Side-chain substitutions in a minibinder against a Paenibacillus cell division protein

The target, a cell division protein from Paenibacillus: MMRSRKKSARRSQGPATLISQGSQVEGKLICESDLRIDGQFQGDIESTGEVTIGELAVARSNITAKEVFIAGKVYGDVAAEERLTITRTGQMYGDVVASSLIIMEGGVLNGASRMEHQASSGNSGTASDARHLPQPEAG

The 65-residue starting minibinder: SRMRIELQLPVKGKSQAEAERRMRRIVAELERNFKAMPLKGPRVSVAMEKKGNEVTADMIMEAEQ

Folding the sequences together gives this model.
Amino acid sequence: MMRSRKKSARRSQGPATLISQGSQVEGKLICESDLRIDGQFQGDIESTGEVTIGELAVARSNITAKEVFIAGKVYGDVAAEERLTITRTGQMYGDVVASSLIIMEGGVLNGASRMEHQASSGNSGTASDARHLPQPEAG
Amino acid sequence: SRMRIELQLPVKGKSQAEAERRMRRIVAELERNFKAMPLKGPRVSVAMEKKGNEVTADMIMEAEQ
């Protein structure tokens, strides 16, 4: 028997989950810490920490948090004070405001994204500049 | 540092009894998941209101980290 890539070390203790797979909850969620959602949730989510949307989760939510990690589906806007990460399985439909945005290969963001300024001086708007090509502006 | 989670939950059923059973299941699962977190002194309070076939609950879950 093989349990090769077995994440035995994973032990089934993974991150604590507030809303389990298979559950459907509607409401307003305010959390003063990190939280993870693996089921279906509808309503606003506010956290002072990190909000994780698991691979099988669906959140019809506007999410405001310090960091947001999306591996499932989000329908709504996301405001991440620091970082929004959309993983290979993540899909988001709505607008994003964050200081940093990471979309892994396979992730989907269908909506407008606006990053807060990332660098000062010389490099401001780098992502936009990459599309623009003003070239000799450095003069 | 403290952890605090607030939830406002509406549930409708075909009857008040059904709505109540569904609400109890949801509340119990949330409490179980909250208590599985590595926290100290978990407290859960639930206030429920029943109107016909609808039950609403305001849950507050708090603990120390």

The site combined the target's strands around Gln24 to Glu32 with its loop at Ala16 to Ser20. The binder's first strand paired with the backbone of target Ile30 and Glu32, while its helix lay against the loop. All structures and binding outcomes here were computed, and only experiments could confirm them. Each design was made from the best one so far, the incumbent.

The first design changed binder Leu7, which rested against target Leu29 and Phe41, to Asp. The short version: likely worse binding. No reliable pose emerged, but a short, charged side chain would probably pay heavily for shedding water beside those hydrophobic residues.

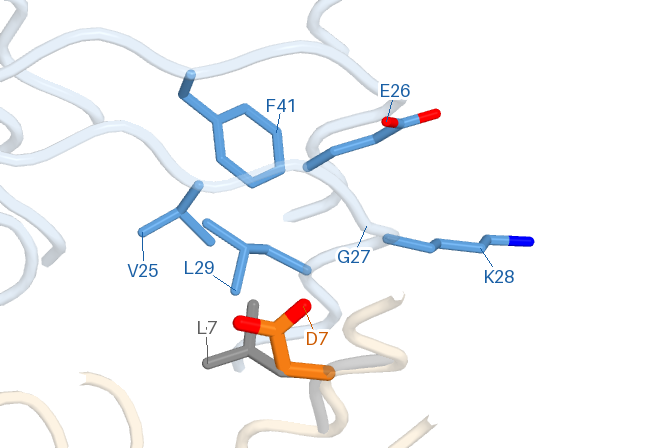
Leu7 to Asp near target Leu29 and Phe41, with the old side chain gray, the new one orange and target residues blue. Each close-up shows one of several predicted models, with close polar atoms joined by dashes; the text follows the consensus of the predictions, so the two can differ.

The next substitution was Leu7 to Arg, at the same contact with target Leu29 and Phe41. Against the target, the Arg form was predicted to perform worse than the incumbent. Its placement was uncertain too, but the result suggested that this patch disfavored charge of either sign.

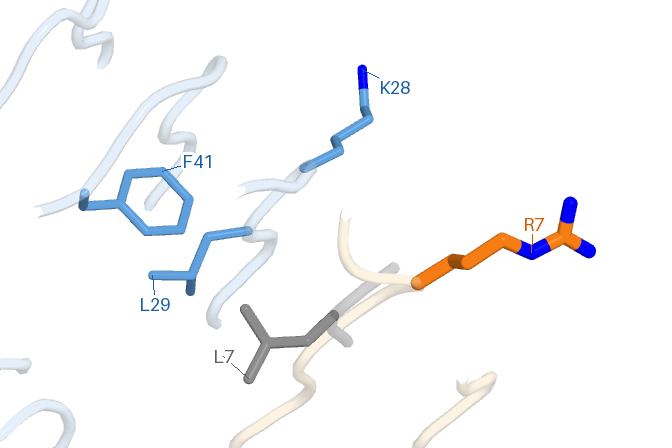
Leu7 to Arg, laid onto the incumbent's pose, with target Lys28, Leu29 and Phe41.

Ile5 to Glu was then paired with Leu7 to Pro. Binder Ile5 had touched target Leu18, Leu29 and Cys31, adjoining Leu7's patch. Benchmarked against the incumbent, this variant ranked far lower for predicted binding and gave no dependable pose. Glu may have put charge into a hydrophobic surface, and Pro may have distorted the pairing strand, but their effects could not be separated.

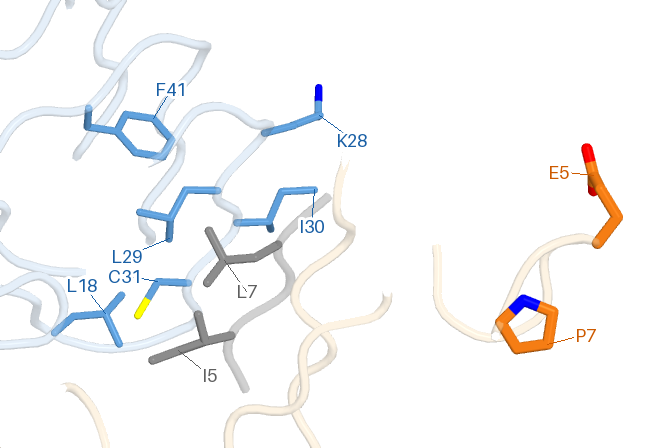
Ile5 to Glu and Leu7 to Pro, laid onto the incumbent's pose, with target Leu18, Leu29, Cys31 and Phe41.

On the binder's helix, Glu29 to Leu came with Leu30 to Phe. Glu29 had hydrogen-bonded to target Ser20 and Ser23, and Leu30 had leaned on target Leu18. Once both were introduced, the modelled interaction weakened. The new contacts were unresolved, though a Leu side chain cannot hydrogen-bond and Phe might have crowded its neighbors.

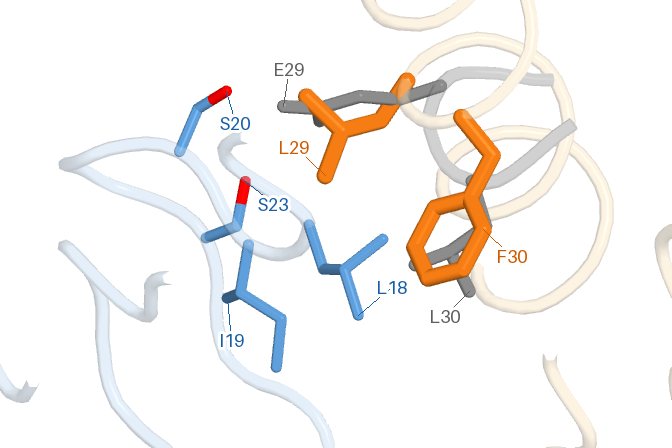
Glu29 to Leu and Leu30 to Phe beside target Leu18, Ser20 and Ser23.

Glu29 to Leu was also tried alone, replacing just the partner of target Ser20 and Ser23. According to the structural model, it decreased binding, so Phe30 was not needed for a loss. Without a trustworthy pose, the simplest inference was that the serine hydroxyls favored a polar partner.

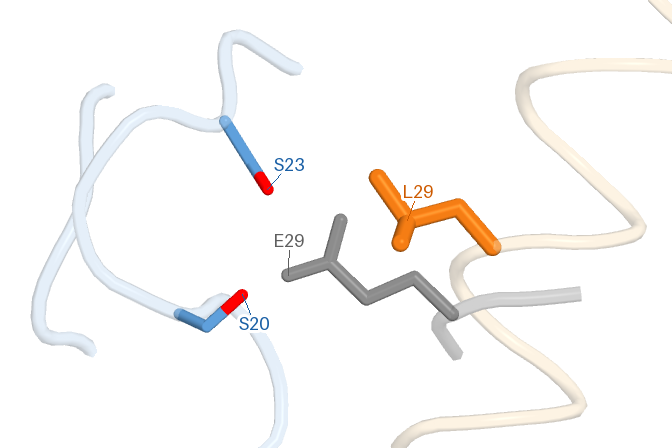
Glu29 to Leu with target Ser20 and Ser23.

Binder Asn33 to Tyr followed. Asn33 had nestled against target Thr17 and Leu18, hydrogen-bonding to their backbone and to Ser20. The variant showed reduced predicted binding and could not be placed reliably. A large ring probably could not reproduce the small amide's close fit to the loop.

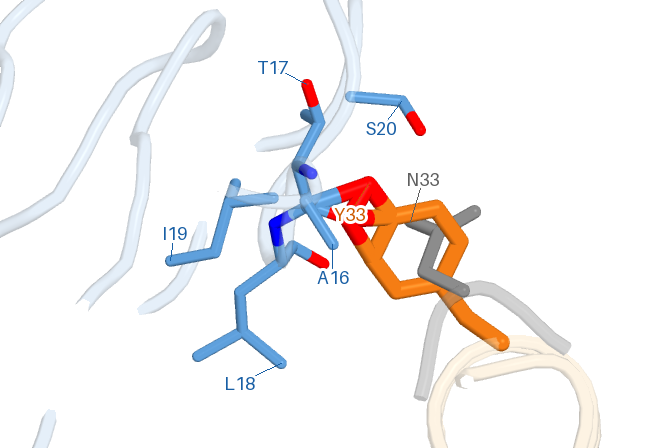
Asn33 to Tyr beside target Thr17, Leu18 and Ser20.

Another design combined Asn33 to Ile, at that same loop contact, with Ile26 to Phe. Binder Ile26 had only grazed target Gln24 and Val25. In short: likely far worse binding. The geometry was uncertain. Losing the amide again was a plausible cause, although Phe26 could also have contributed.

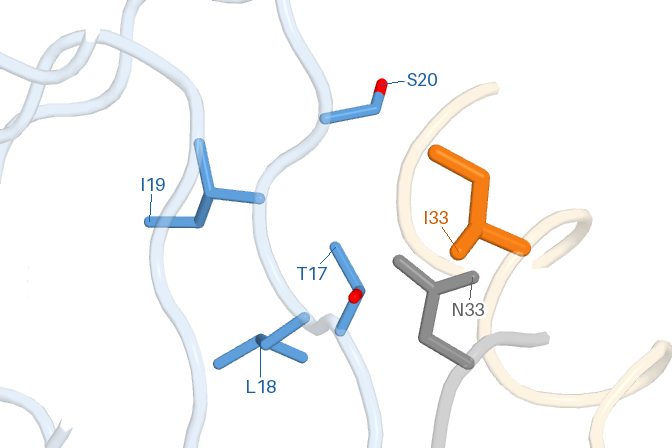
Asn33 to Ile with target Thr17, Leu18, Ile19 and Ser20.

Leu9 to Phe arrived with Met37 to Arg. Leu9, on the binder's first strand, had brushed target Val25 and Glu26, while Met37, in a loop, had contacted target Ala16. This form was expected to perform worse against the target than the incumbent. No firm pose showed why; either a rigid ring at 9 or a charge at 37 might have fitted poorly.

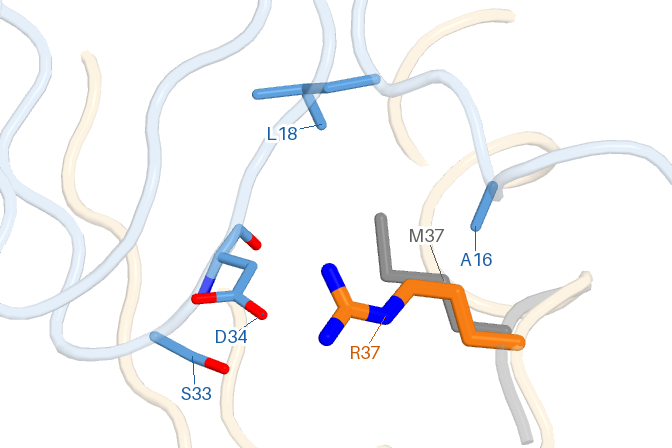
Met37 to Arg, laid onto the incumbent's pose, near target Ala16 and Leu18.

Ile5 to Val and Leu30 to Glu changed binder residues that both touched target Leu18, with Ile5 also reaching Leu29 and Cys31. Compared with the incumbent, the variant ranked lower for predicted binding. Its contacts could not be established, but either the shorter Val or the charged Glu could have eroded the hydrophobic packing.

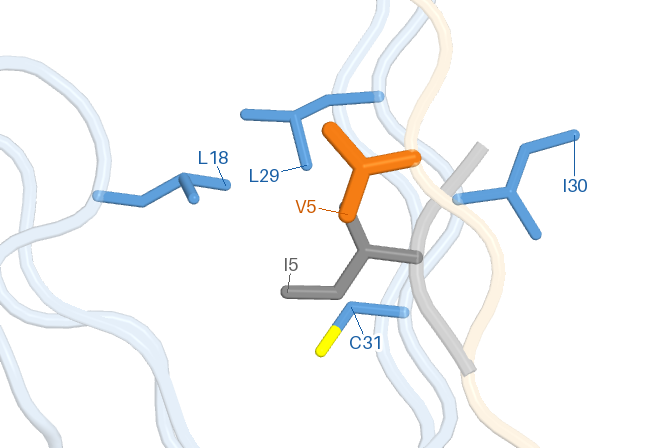
Ile5 to Val with target Leu18, Leu29 and Cys31.

Leu7 to Gln returned to the binder position facing target Leu29 and Phe41. With Gln introduced, the modelled interaction stayed about as strong, and the starting design remained the incumbent. Gln7 lost Phe41 but kept Leu29 and hydrogen-bonded to the backbone of target Lys28, while binder Met37 picked up target Leu18. The new contacts may have offset the loss. Given the Asp and Arg results, this position seemed to tolerate polarity better than charge.

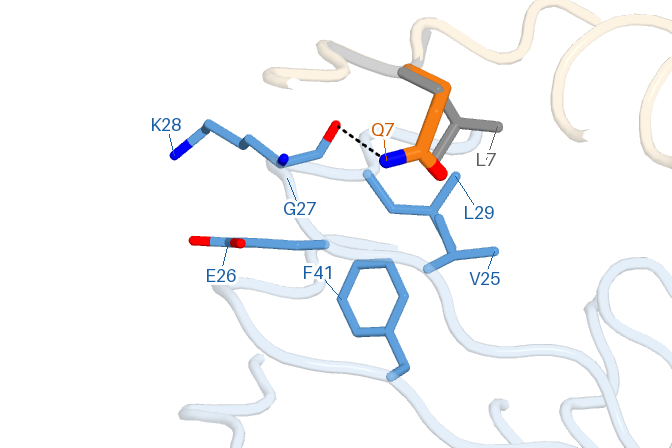
Leu7 to Gln with target Lys28, Leu29 and Phe41.

Next was Leu9 to Met, where the binder had only skimmed target Val25 and Glu26. According to the structural model, this greatly increased binding, and the design became the incumbent. Met9 settled against target Val25, binder Leu7 gained contact with target Gly27, and Met61 on the binder's third strand met target Leu18. The flexible, unbranched Met probably reached a surface that Leu could not, perhaps letting the wider interface seat more closely.

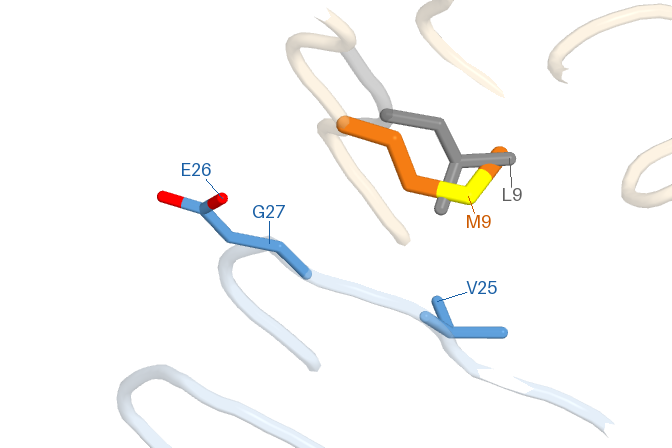
Leu9 to Met beside target Val25, Glu26 and Gly27.

With Met9 carried forward, Met3 to Arg altered an early residue of the binder's first strand, which lay against target Ser33. The variant showed improved predicted binding and took over as incumbent. Arg3 kept that contact and added a hydrogen bond to Ser33. A long side chain with a polar tip plausibly suited this polar target loop.

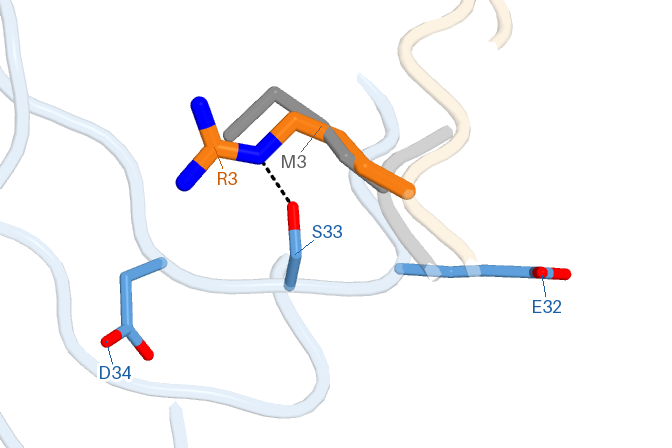
Met3 to Arg, with the old binder laid onto the new pose, near target Glu32, Ser33 and Asp34.

Ile5 to Ala was then combined with Ile60 to Lys. In the incumbent, Ile5 touched target Leu18 and Cys31, while Ile60, on the third strand, had no lasting target contact. The short version for this pair: likely much worse binding. Ala5 reached only Cys31, binder Met61 also lost target Leu18, and Arg3 lost its hydrogen bond. A salt bridge from binder Arg4 to target Glu32 and a hydrogen bond from binder Glu29 to target Ser20 appeared but did not compensate. Reduced packing around Leu18 was a likely cause, though Lys60 might have disturbed the binder's own fold.

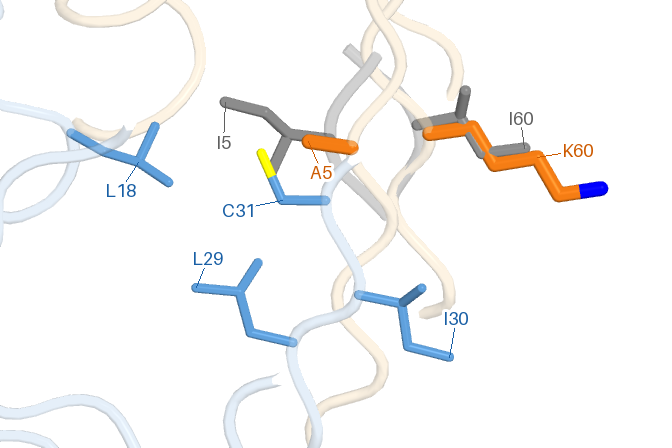
Ile5 to Ala and Ile60 to Lys, with target Leu18, Leu29 and Cys31.

Lys35 to Leu and Ala36 to Lys changed binder helix residues that made no consistent contact with the target. This form was predicted to perform on a par with the incumbent and was not kept. Neither new residue engaged the target. Binder Arg3 lost its hydrogen bond to target Ser33 at no evident cost, so that bond alone may not have explained Arg3's benefit.

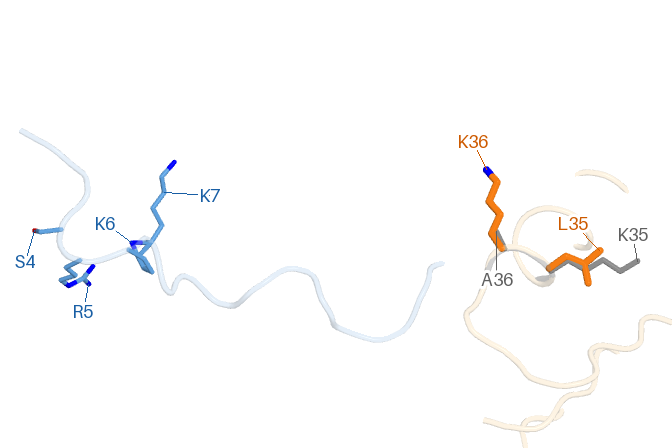
Lys35 to Leu and Ala36 to Lys, with target Ser4, Arg5, Lys6 and Lys7.

Gln8 to Glu altered a binder strand residue whose backbone paired with that of target Lys28. Benchmarked against the incumbent, it ranked about equally for predicted binding and was not carried forward. The backbone hydrogen bond persisted, presumably because it depended little on the side chain, and no salt bridge to Lys28 appeared.

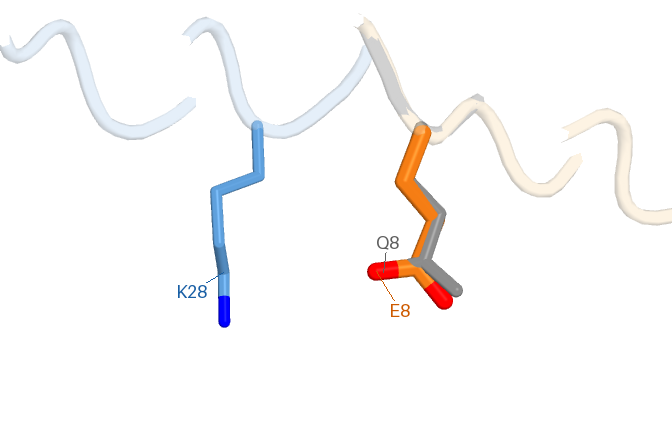
Gln8 to Glu with target Lys28.

Ile5 to Tyr came with Arg32 to Tyr. Binder Ile5 still touched target Leu18 and Cys31, while Arg32, on the helix, had no stable target contact. Once both were introduced, the modelled interaction strengthened, making this the incumbent. Tyr5 kept those contacts, reached target Leu35 and hydrogen-bonded to the backbone of target Asp34, although binder Arg3 lost its bond to Ser33. Tyr32 did not engage the target. The contacts pointed toward Tyr5, whose ring could extend the packing while offering a hydroxyl, but neither substitution was tested alone.

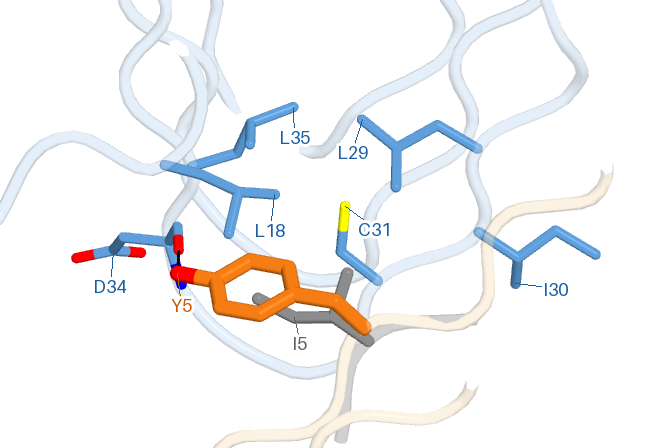
Ile5 to Tyr with target Leu18, Cys31, Asp34 and Leu35.

That design was the best overall, ranking far above the start for predicted binding. It carried Met3 to Arg, Ile5 to Tyr, Leu9 to Met and Arg32 to Tyr.

Its sequence: SRRRYELQMPVKGKSQAEAERRMRRIVAELEYNFKAMPLKGPRVSVAMEKKGNEVTADMIMEAEQ

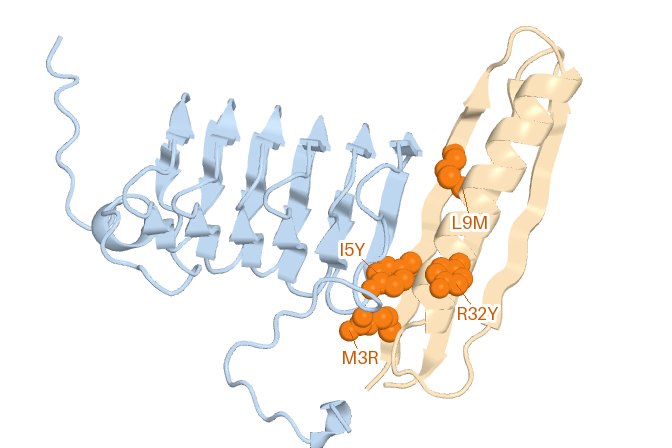
The final complex, with the target pale blue, the binder pale orange and side chains that differ from the start as orange spheres.

For this target, the predictions favored a binder strand whose backbone at positions 4, 6 and 8 paired with target Glu32, Ile30 and Lys28, with the intervening side chains covering a hydrophobic surface. That meant a large, mostly nonpolar residue at 5, uncharged Leu or Gln at 7, and flexible Met at 9 against target Val25. Arg was favored at 3, beside target Ser33. On the helix, they favored keeping Glu29 and Asn33 for hydrogen bonds to the target's serines and loop backbone, with binder Leu30, Met37 and Met61 gathered around target Leu18. They argued against charge at 7, Leu at 29 and Tyr at 33. On the weaker evidence of paired substitutions, they also discouraged Pro in the strand, a small or charged residue at 5, Glu at 30 and Ile at 33.